# Fitting a nanobody to the helix and strand of a bacterial toxin

This site on a toxin from Gammaproteobacteria poses a problem of mixed chemistry. A helix presents greasy side chains interspersed with small hydroxyls and acids, while a neighboring strand and loops add histidine, tyrosine, methionine and glutamate. A binder has to cover the nonpolar surface without stranding the polar groups, which give up their water when buried.

Target sequence: MQGKFTTSARAKQEIKDIYQNTVQKHGERQAQIYTDGLKSTLQLLADMPDMGRKCDEIRKGYQRHEYERHIIFYKKRNHDIFIVRILYDAMDAKRHL

Starting nanobody: QVQLQESGGGLVQAGGSLRLSCAASGHTSNIQNIGWFRQAPGKEREFVGAIQIILGSPSYADSVKDRFTISRDNAKNTVYLEMNNLKPEDTAVYYCAAFVKLSSSSSYNGYKWYWGQGTQVTVSS

Predicted complex (target, then binder):
Amino acid sequence: MQGKFTTSARAKQEIKDIYQNTVQKHGERQAQIYTDGLKSTLQLLADMPDMGRKCDEIRKGYQRHEYERHIIFYKKRNHDIFIVRILYDAMDAKRHL
Amino acid sequence: QVQLQESGGGLVQAGGSLRLSCAASGHTSNIQNIGWFRQAPGKEREFVGAIQIILGSPSYADSVKDRFTISRDNAKNTVYLEMNNLKPEDTAVYYCAAFVKLSSSSSYNGYKWYWGQGTQVTVSS
Repeated sequence: MQGKFTTSARAKQEIKDIYQNTVQKHGERQAQIYTDGLKSTLQLLADMPDMGRKCDEIRKGYQRHEYERHIIFYKKRNHDIFIVRILYDAMDAKRHL
Repeated sequence: QVQLQESGGGLVQAGGSLRLSCAASGHTSNIQNIGWFRQAPGKEREFVGAIQIILGSPSYADSVKDRFTISRDNAKNTVYLEMNNLKPEDTAVYYCAAFVKLSSSSSYNGYKWYWGQGTQVTVSS
């Protein structure tokens, strides 16, 4: 059974930025590989929402999951998960959430 | 279609180590992740850890972090779960599962989970 996810406006832009930055640094082939993996990971989290680590210390009700150099922050909702942010793993999540 | 076979389970003393293997066969080219899950008697199946096949990044449940390690063979069709410092509460049937992309096009096409039959791990005190 396929779970559902919804992506915030910020997270949609962050996915685009990740693609563009990866193209710039590593070329289009690597950017496609990286962002395909990212998108499949969003679906994996939608299917298995409890995979992500609870991170109430950063923001109550949030969970996080690491994907390569990025951290996916999301919330569980009644019928889906909501992808809140996708941040570079070196960023201070408390400052940027 | 993907087939998965777990091996390496058994009886081990608390504090011991065990290495599980998950061998994937069939149409393996679209496997995105291979994950490990476990189910103790009377409990729901829980996530243990997973590895992203192409990029090789692992992730773990908090309960096993720093004790369990997921790795894969250079051949890319076998994933391992190295379990160290085992505790009686780690006793469960361990399943591997493959998360497979059913289409090579858009990133939001269908996905499917394929499950192994499970291997028993028993940790005695």

All structures and binding effects here come from computer prediction, with no laboratory measurement behind them. Residues are numbered sequentially along each chain, without an antibody numbering scheme.

At the start, the binder's CDR1 and CDR3 loops meet the target helix around S40, Q43 and L44. CDR2 reaches target I33, Y34, Y67 and E68, and the framework covers target M48 and M51. Each round mutates the best design so far, called the reference, and is judged against it.

## CDR1 and CDR2 along the helix

Round 1 makes N33Y in CDR1, which is predicted to stabilize the complex. The asparagine rests against target L44. Tyrosine keeps that contact and also lies against target T41 and hydrogen-bonds to it. A ring tipped with a hydroxyl plausibly suits a spot where leucine and threonine sit together. N33Y enters the reference.

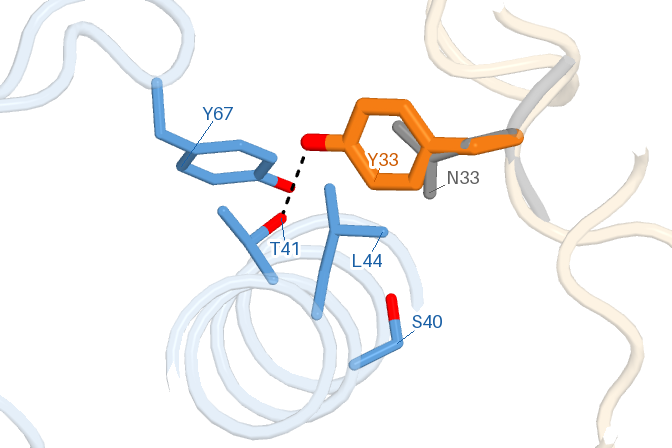
N33Y near target S40, T41, L44 and Y67, with the old side chain gray, the new one orange and target residues blue. Dashes in these pictures mark polar contacts in a single prediction; only those that persist from model to model count as bonds in the text.

In round 2, the adjacent mutation Q32Y is strongly disfavored by the calculation. The glutamine lies against target S40, whereas the tyrosine variant yields no reliable binding arrangement. A rigid ring may fit poorly so close to the helix, but there are no trustworthy new contacts to confirm this. Q32 stays.

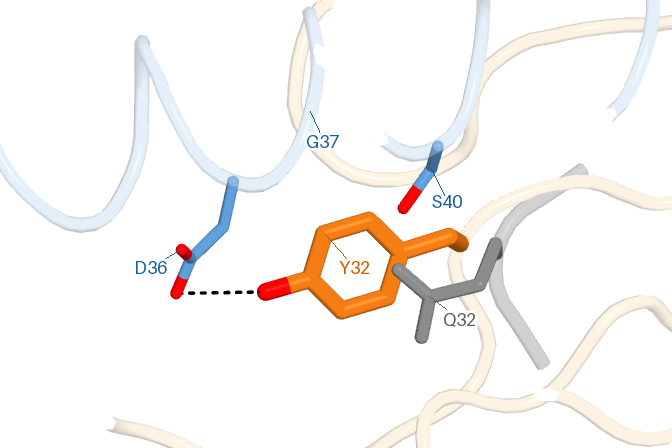
Q32Y beside target D36, G37 and S40.

Round 3 tries L55I in CDR2, and computed binding goes down. Leucine touches target Y34 and E68; isoleucine keeps E68 but trades Y34 for Y67. These side chains are isomers, so shape is the likely issue, with isoleucine branching closer to the backbone. The reference keeps leucine.

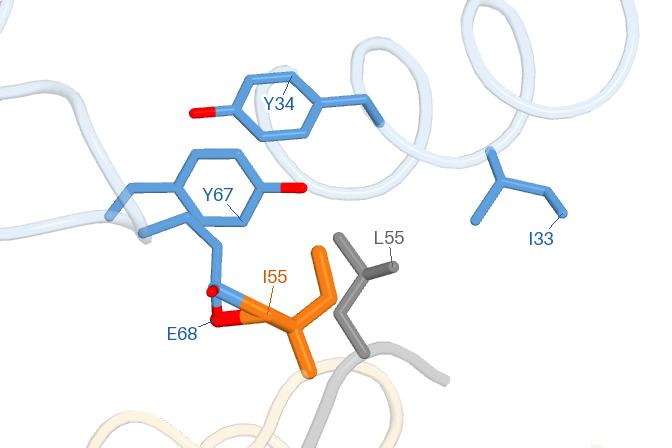
L55I among target I33, Y34, Y67 and E68.

## CDR3 and the middle of the helix

Y111F, in round 4, is predicted to destabilize the complex severely. The CDR3 tyrosine sits against target S40 and Q43, and without its hydroxyl the binder cannot be placed with confidence. These polar surroundings may favor a polar ring tip, although the reference shows no hydrogen bond that explains so large an effect. Y111 remains.

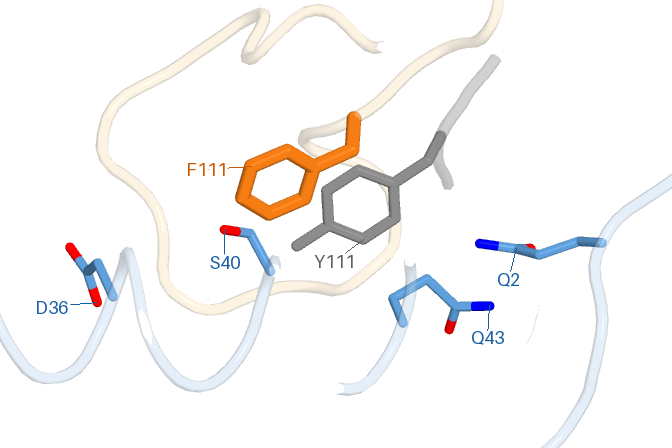
Y111F with target Q2, D36, S40 and Q43.

Round 5 combines Y33F+S59T+Y111F, which is expected to hurt. Binder F33 touches target S40, T41 and L44 but cannot hydrogen-bond to T41. In CDR2, where serine only grazed target H65, T59 contacts it properly and bonds to the backbone of target E66. F111 this time holds its place against target S40 and Q43, so phenylalanine there does not always disrupt docking. The missing tyrosine hydroxyls may outweigh the new strand contacts, but the effects cannot be separated. The set is dropped.

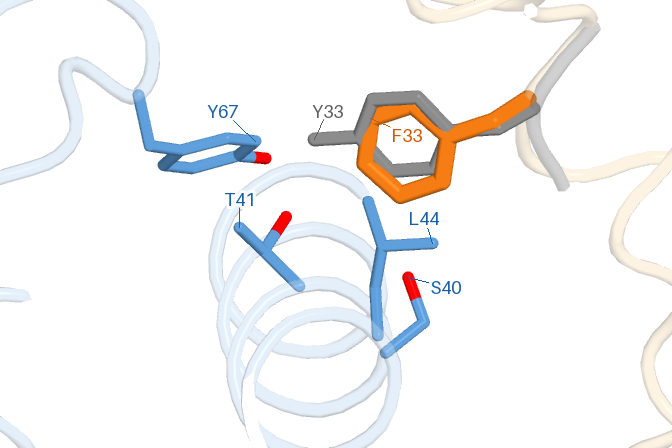
Y33F near target S40, T41, L44 and Y67.

Round 6 introduces F99P, and computed binding falls sharply. The CDR3 phenylalanine covers target Q43 and L44; with proline, no dependable complex emerges. Proline has less reach, lacks a backbone NH and restricts the chain, so it may distort the base of the loop. It is not kept.

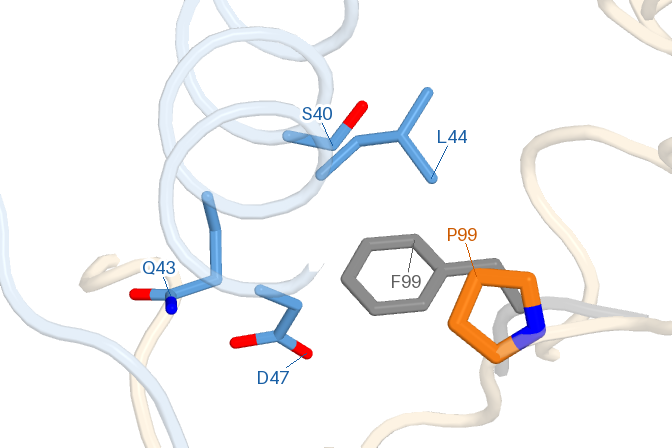
F99P, laid onto the earlier design's pose, with target S40, Q43, L44 and D47.

At the same position, round 7 tests F99L, which is computed to be favorable. Leucine retains target Q43 but releases L44, and the binder shifts. Binder Y33 gains target S40, F47 gains M48 and L55 gains Y67, while binder W113 and W115 leave M48. The benefit may come from this resettling, since the mutated residue itself loses contact. The reference now carries N33Y+F99L.

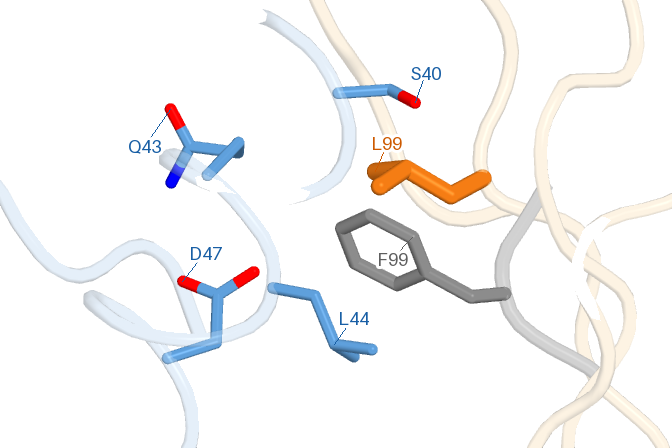
F99L facing target S40, Q43, L44 and D47.

## The CDR2 and CDR3 flanks

Round 8 makes S57T in CDR2 and leaves computed binding essentially unchanged. Serine and threonine both hydrogen-bond to target E68, suggesting that the hydroxyl is the useful feature and the added methyl is tolerated. Elsewhere, binder Y108 slips off target K4 at no evident cost. The reference retains serine.

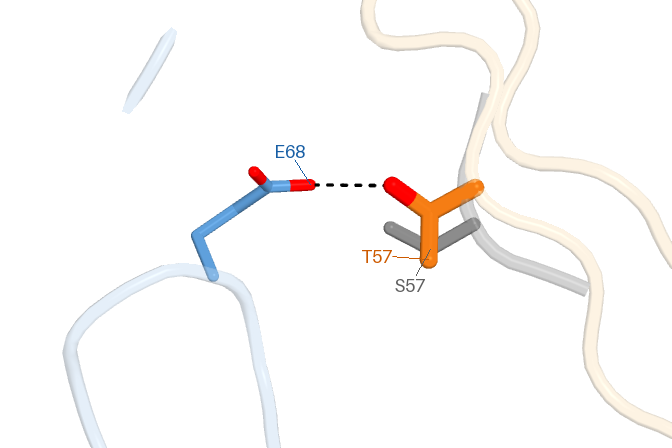
S57T next to target E68.

I54F+S59H+L99F, the combination in round 9, is computed to be highly unfavorable. Binder F54 touches target I33 as isoleucine did. H59 turns a glancing approach into contact with target H65 and E66, including a bond to the E66 backbone, and F99 recovers target L44. The binder shifts again: its W113 and W115 return to target M48, while its Y33 loses S40, F47 loses M48 and K101 loses D36. These exchanges do not readily explain the size of the drop or single out a culprit. None of the mutations carries forward.

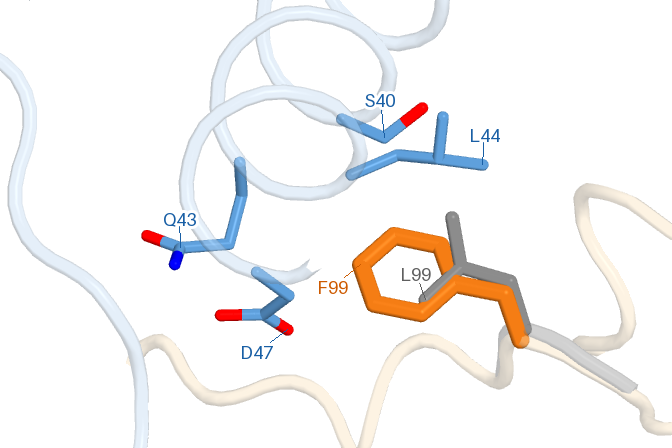
L99F with target S40, Q43, L44 and D47, the old binder laid onto the new pose.

In round 10, Y108F is predicted to be about neutral. This CDR3 tyrosine lies against target K4 and F5 and hydrogen-bonds to T6 and the F5 backbone. Phenylalanine gives up the bonds and settles against target F5, I15 and K39. Either nonpolar contact compensates or this peripheral position contributes little. The reference is unchanged.

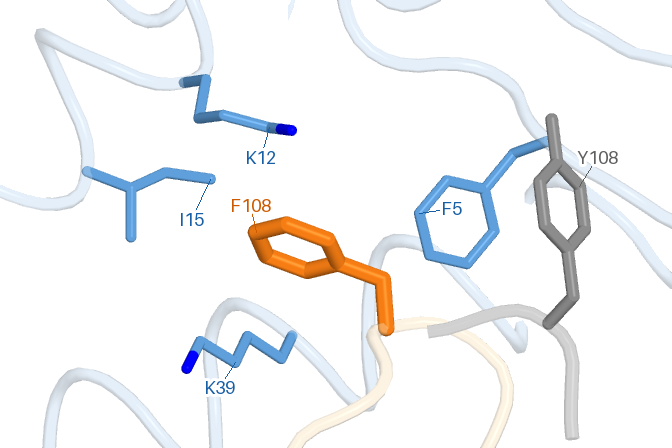
Y108F near target F5, K12, I15 and K39, the old binder laid onto the new pose.

## Between the helix and the strand

Round 11 brings Y33Q+A50Y+L99F, and the calculation favors it. Binder Q33 keeps the bond to target T41 and the contact with L44, and adds a bond to S40; a flexible amide that both donates and accepts is well matched to these hydroxyls. In CDR2, A50 only brushed target L44, whereas Y50 reaches M51 and H65 and hydrogen-bonds to the histidine. F99 regains target L44.

Nearby, binder Q52 gains a bond to target T41 and contact with Y67, and binder L55 exchanges target Y67 for I33. Binder F47 and K101 lose target M48 and D36, respectively. No mutation can take sole credit, and L99F was also part of the unfavorable round 9. The whole set becomes the reference.

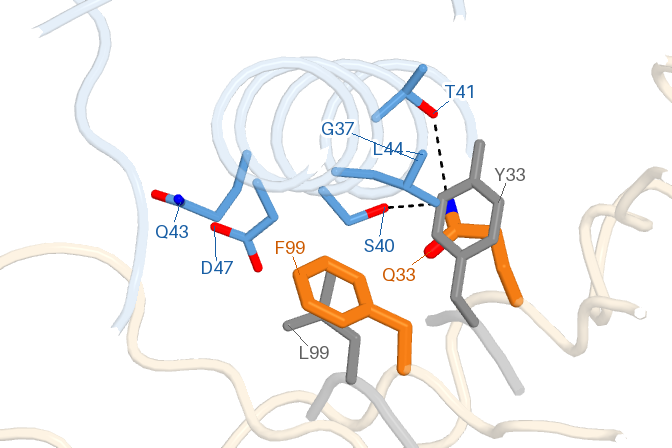
Y33Q+L99F along target G37, S40, T41, Q43, L44 and D47.

Round 12 tests Y50D, which is expected to hurt badly. The tyrosine's contacts with target M51 and H65 give way to a complex too uncertain to interpret. Aspartate is probably too short to replace the ring, and it would put a charge near methionine and the acidic target E66. Y50 stays.

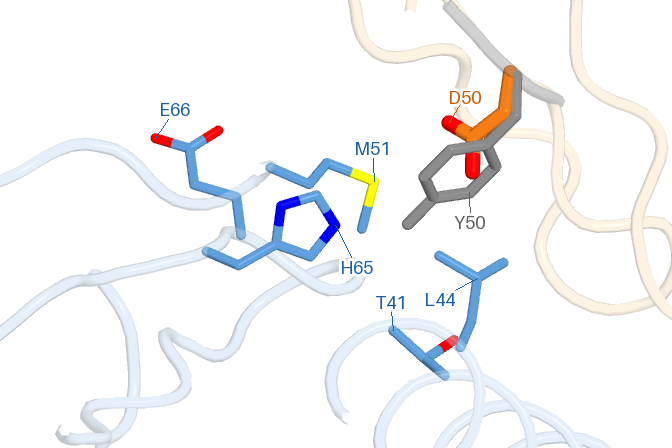
Y50D, laid onto the earlier design's pose, with target T41, L44, M51, H65 and E66.

With Y50F+L55F+S59L in round 13, computed binding goes down. Binder F50 keeps target M51 but loses H65, hydrogen bond included. F55 still touches target Y34 and E68 but no longer I33, and L59 moves against target H65. Binder Q32 and Q33 also lose their interactions with target S40, and binder Q52 its bond to T41. Making CDR2 more hydrophobic seems to cost polar pairing across the site, though the blame cannot be divided. The variant is set aside.

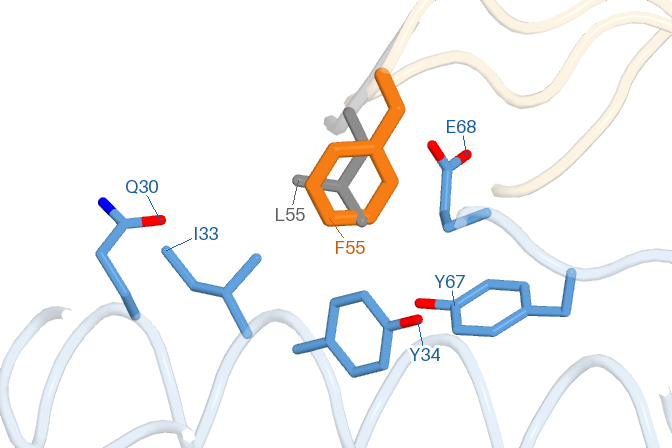
L55F among target Q30, I33, Y34, Y67 and E68.

## CDR3 near the target's N-terminus

Round 14 makes N109Y, and the calculation shows no clear preference. The asparagine skims target Q2 and K39. Tyrosine hydrogen-bonds to the backbone of target F5, and a salt bridge appears between binder D62 and target R53. Such outlying interactions may do little more than replace bonds to water. N109 is retained.

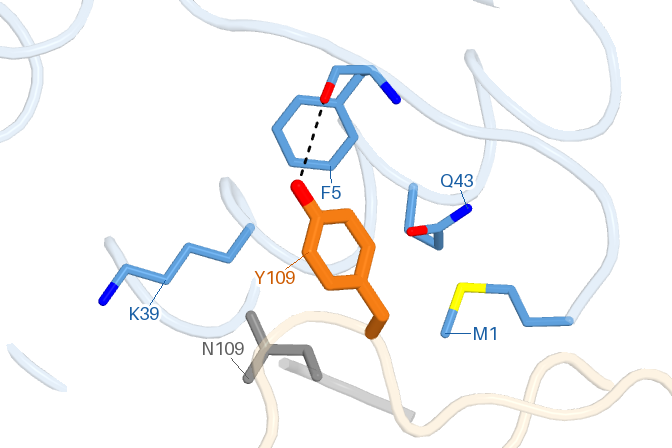
N109Y near target M1, F5, K39 and Q43.

Y111S, in round 15, is predicted to destabilize the complex greatly. In this reference, the tyrosine lies against target S40 and Q43 and also bonds to the S40 backbone. Serine preserves only the bond from its own backbone to target Q2. Binder Q33 and F99 lose target L44, and binder Q32 loses S40; a new salt bridge from binder K101 to target D36 does not compensate. Taken with Y111F, this suggests that the position needs both the ring and its hydroxyl. Tyrosine stays.

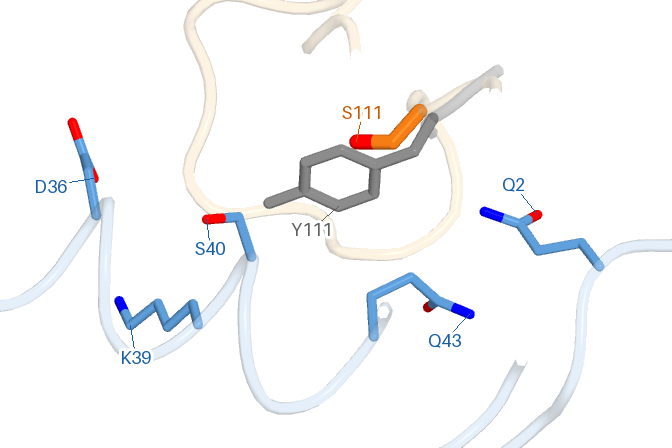
Y111S with target Q2, D36, K39, S40 and Q43.

## CDR2 and the acidic strand region

Round 16 applies Y50F+L55R+S59K, and computed binding drops steeply. Positive charges might seem complementary to target E66 and E68, yet no credible docked structure results. The mutations remove the hydroxyl that bonds to target H65, replace the leucine lying against target I33 and Y34, and put a long lysine where serine scarcely met the strand. Any of these could contribute, and none is adopted.

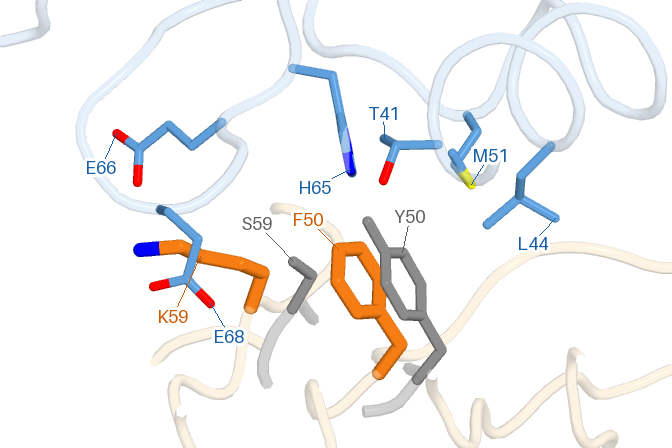
Y50F+S59K near target T41, L44, M51, H65, E66 and E68.

Round 17 combines L55I+S57E+Y108R, which is strongly disfavored by the calculation. Binder I55 keeps the leucine's contacts with target I33, Y34 and E68, and position 108 has no lasting target contact before or after. E57, however, replaces a hydrogen bond to target E68 with a nearby negative charge, and binder Q33 loses target L44. Repulsion is a likely contributor, though L55I was already unfavorable alone in round 3. The reference stands.

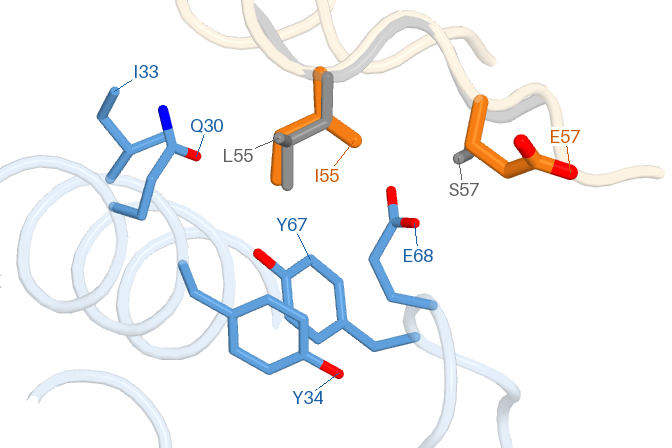
L55I+S57E near target Q30, I33, Y34, Y67 and E68.

## What this target wants from a binder

The best design overall comes from round 11. It differs from the start by N33Q+A50Y, with position 99 back to phenylalanine. Its interface is modelled with confidence, and its predicted binding is far better than that of the starting nanobody.

Final sequence: QVQLQESGGGLVQAGGSLRLSCAASGHTSNIQQIGWFRQAPGKEREFVGYIQIILGSPSYADSVKDRFTISRDNAKNTVYLEMNNLKPEDTAVYYCAAFVKLSSSSSYNGYKWYWGQGTQVTVSS

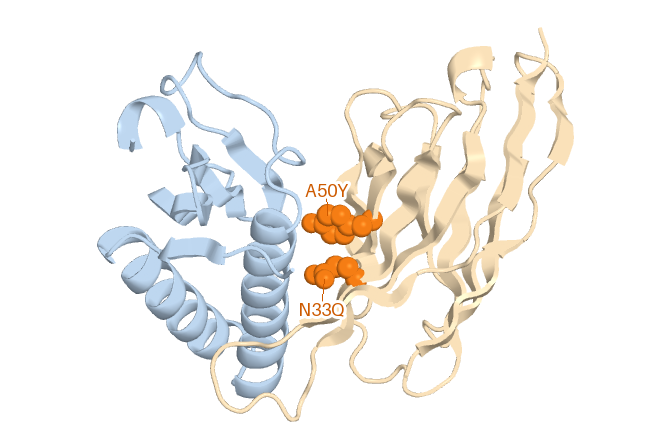
The whole final complex, with the target pale blue, the binder pale orange and side chains that differ from the start as orange spheres.

Along the helix, the predictions favor hydrogen-bonding side chains facing target S40 and T41, supplied by binder Q33 and Q52, with Q32 alongside. They favor tyrosine at binder position 111, against target S40 and Q43. Position 99 suits a sizeable hydrophobic residue, leucine or phenylalanine, depending on its neighbors. Binder W113 covers target L44 and M48 and bonds to D47, while framework F37 and F47 cover the methionines, although these binder residues were never varied.

Toward the strand, the favored design has tyrosine at position 50 spanning target M51 and H65, leucine at 55 against target I33 and Y34, and a small hydroxyl at 57 for target E68. The substitutions at binder positions 108 and 109 make little predicted difference when tried alone.

The predictions argue against tyrosine at 32, proline at 99, aspartate at 50, isoleucine at 55, and removing either the ring or the hydroxyl at 111. Charged residues at 55, 57 and 59 and larger side chains at 59 also fare poorly, though only combinations test them. Overall, the calculations favor covering the target's nonpolar patches while leaving the neighboring polar groups with hydrogen-bond partners.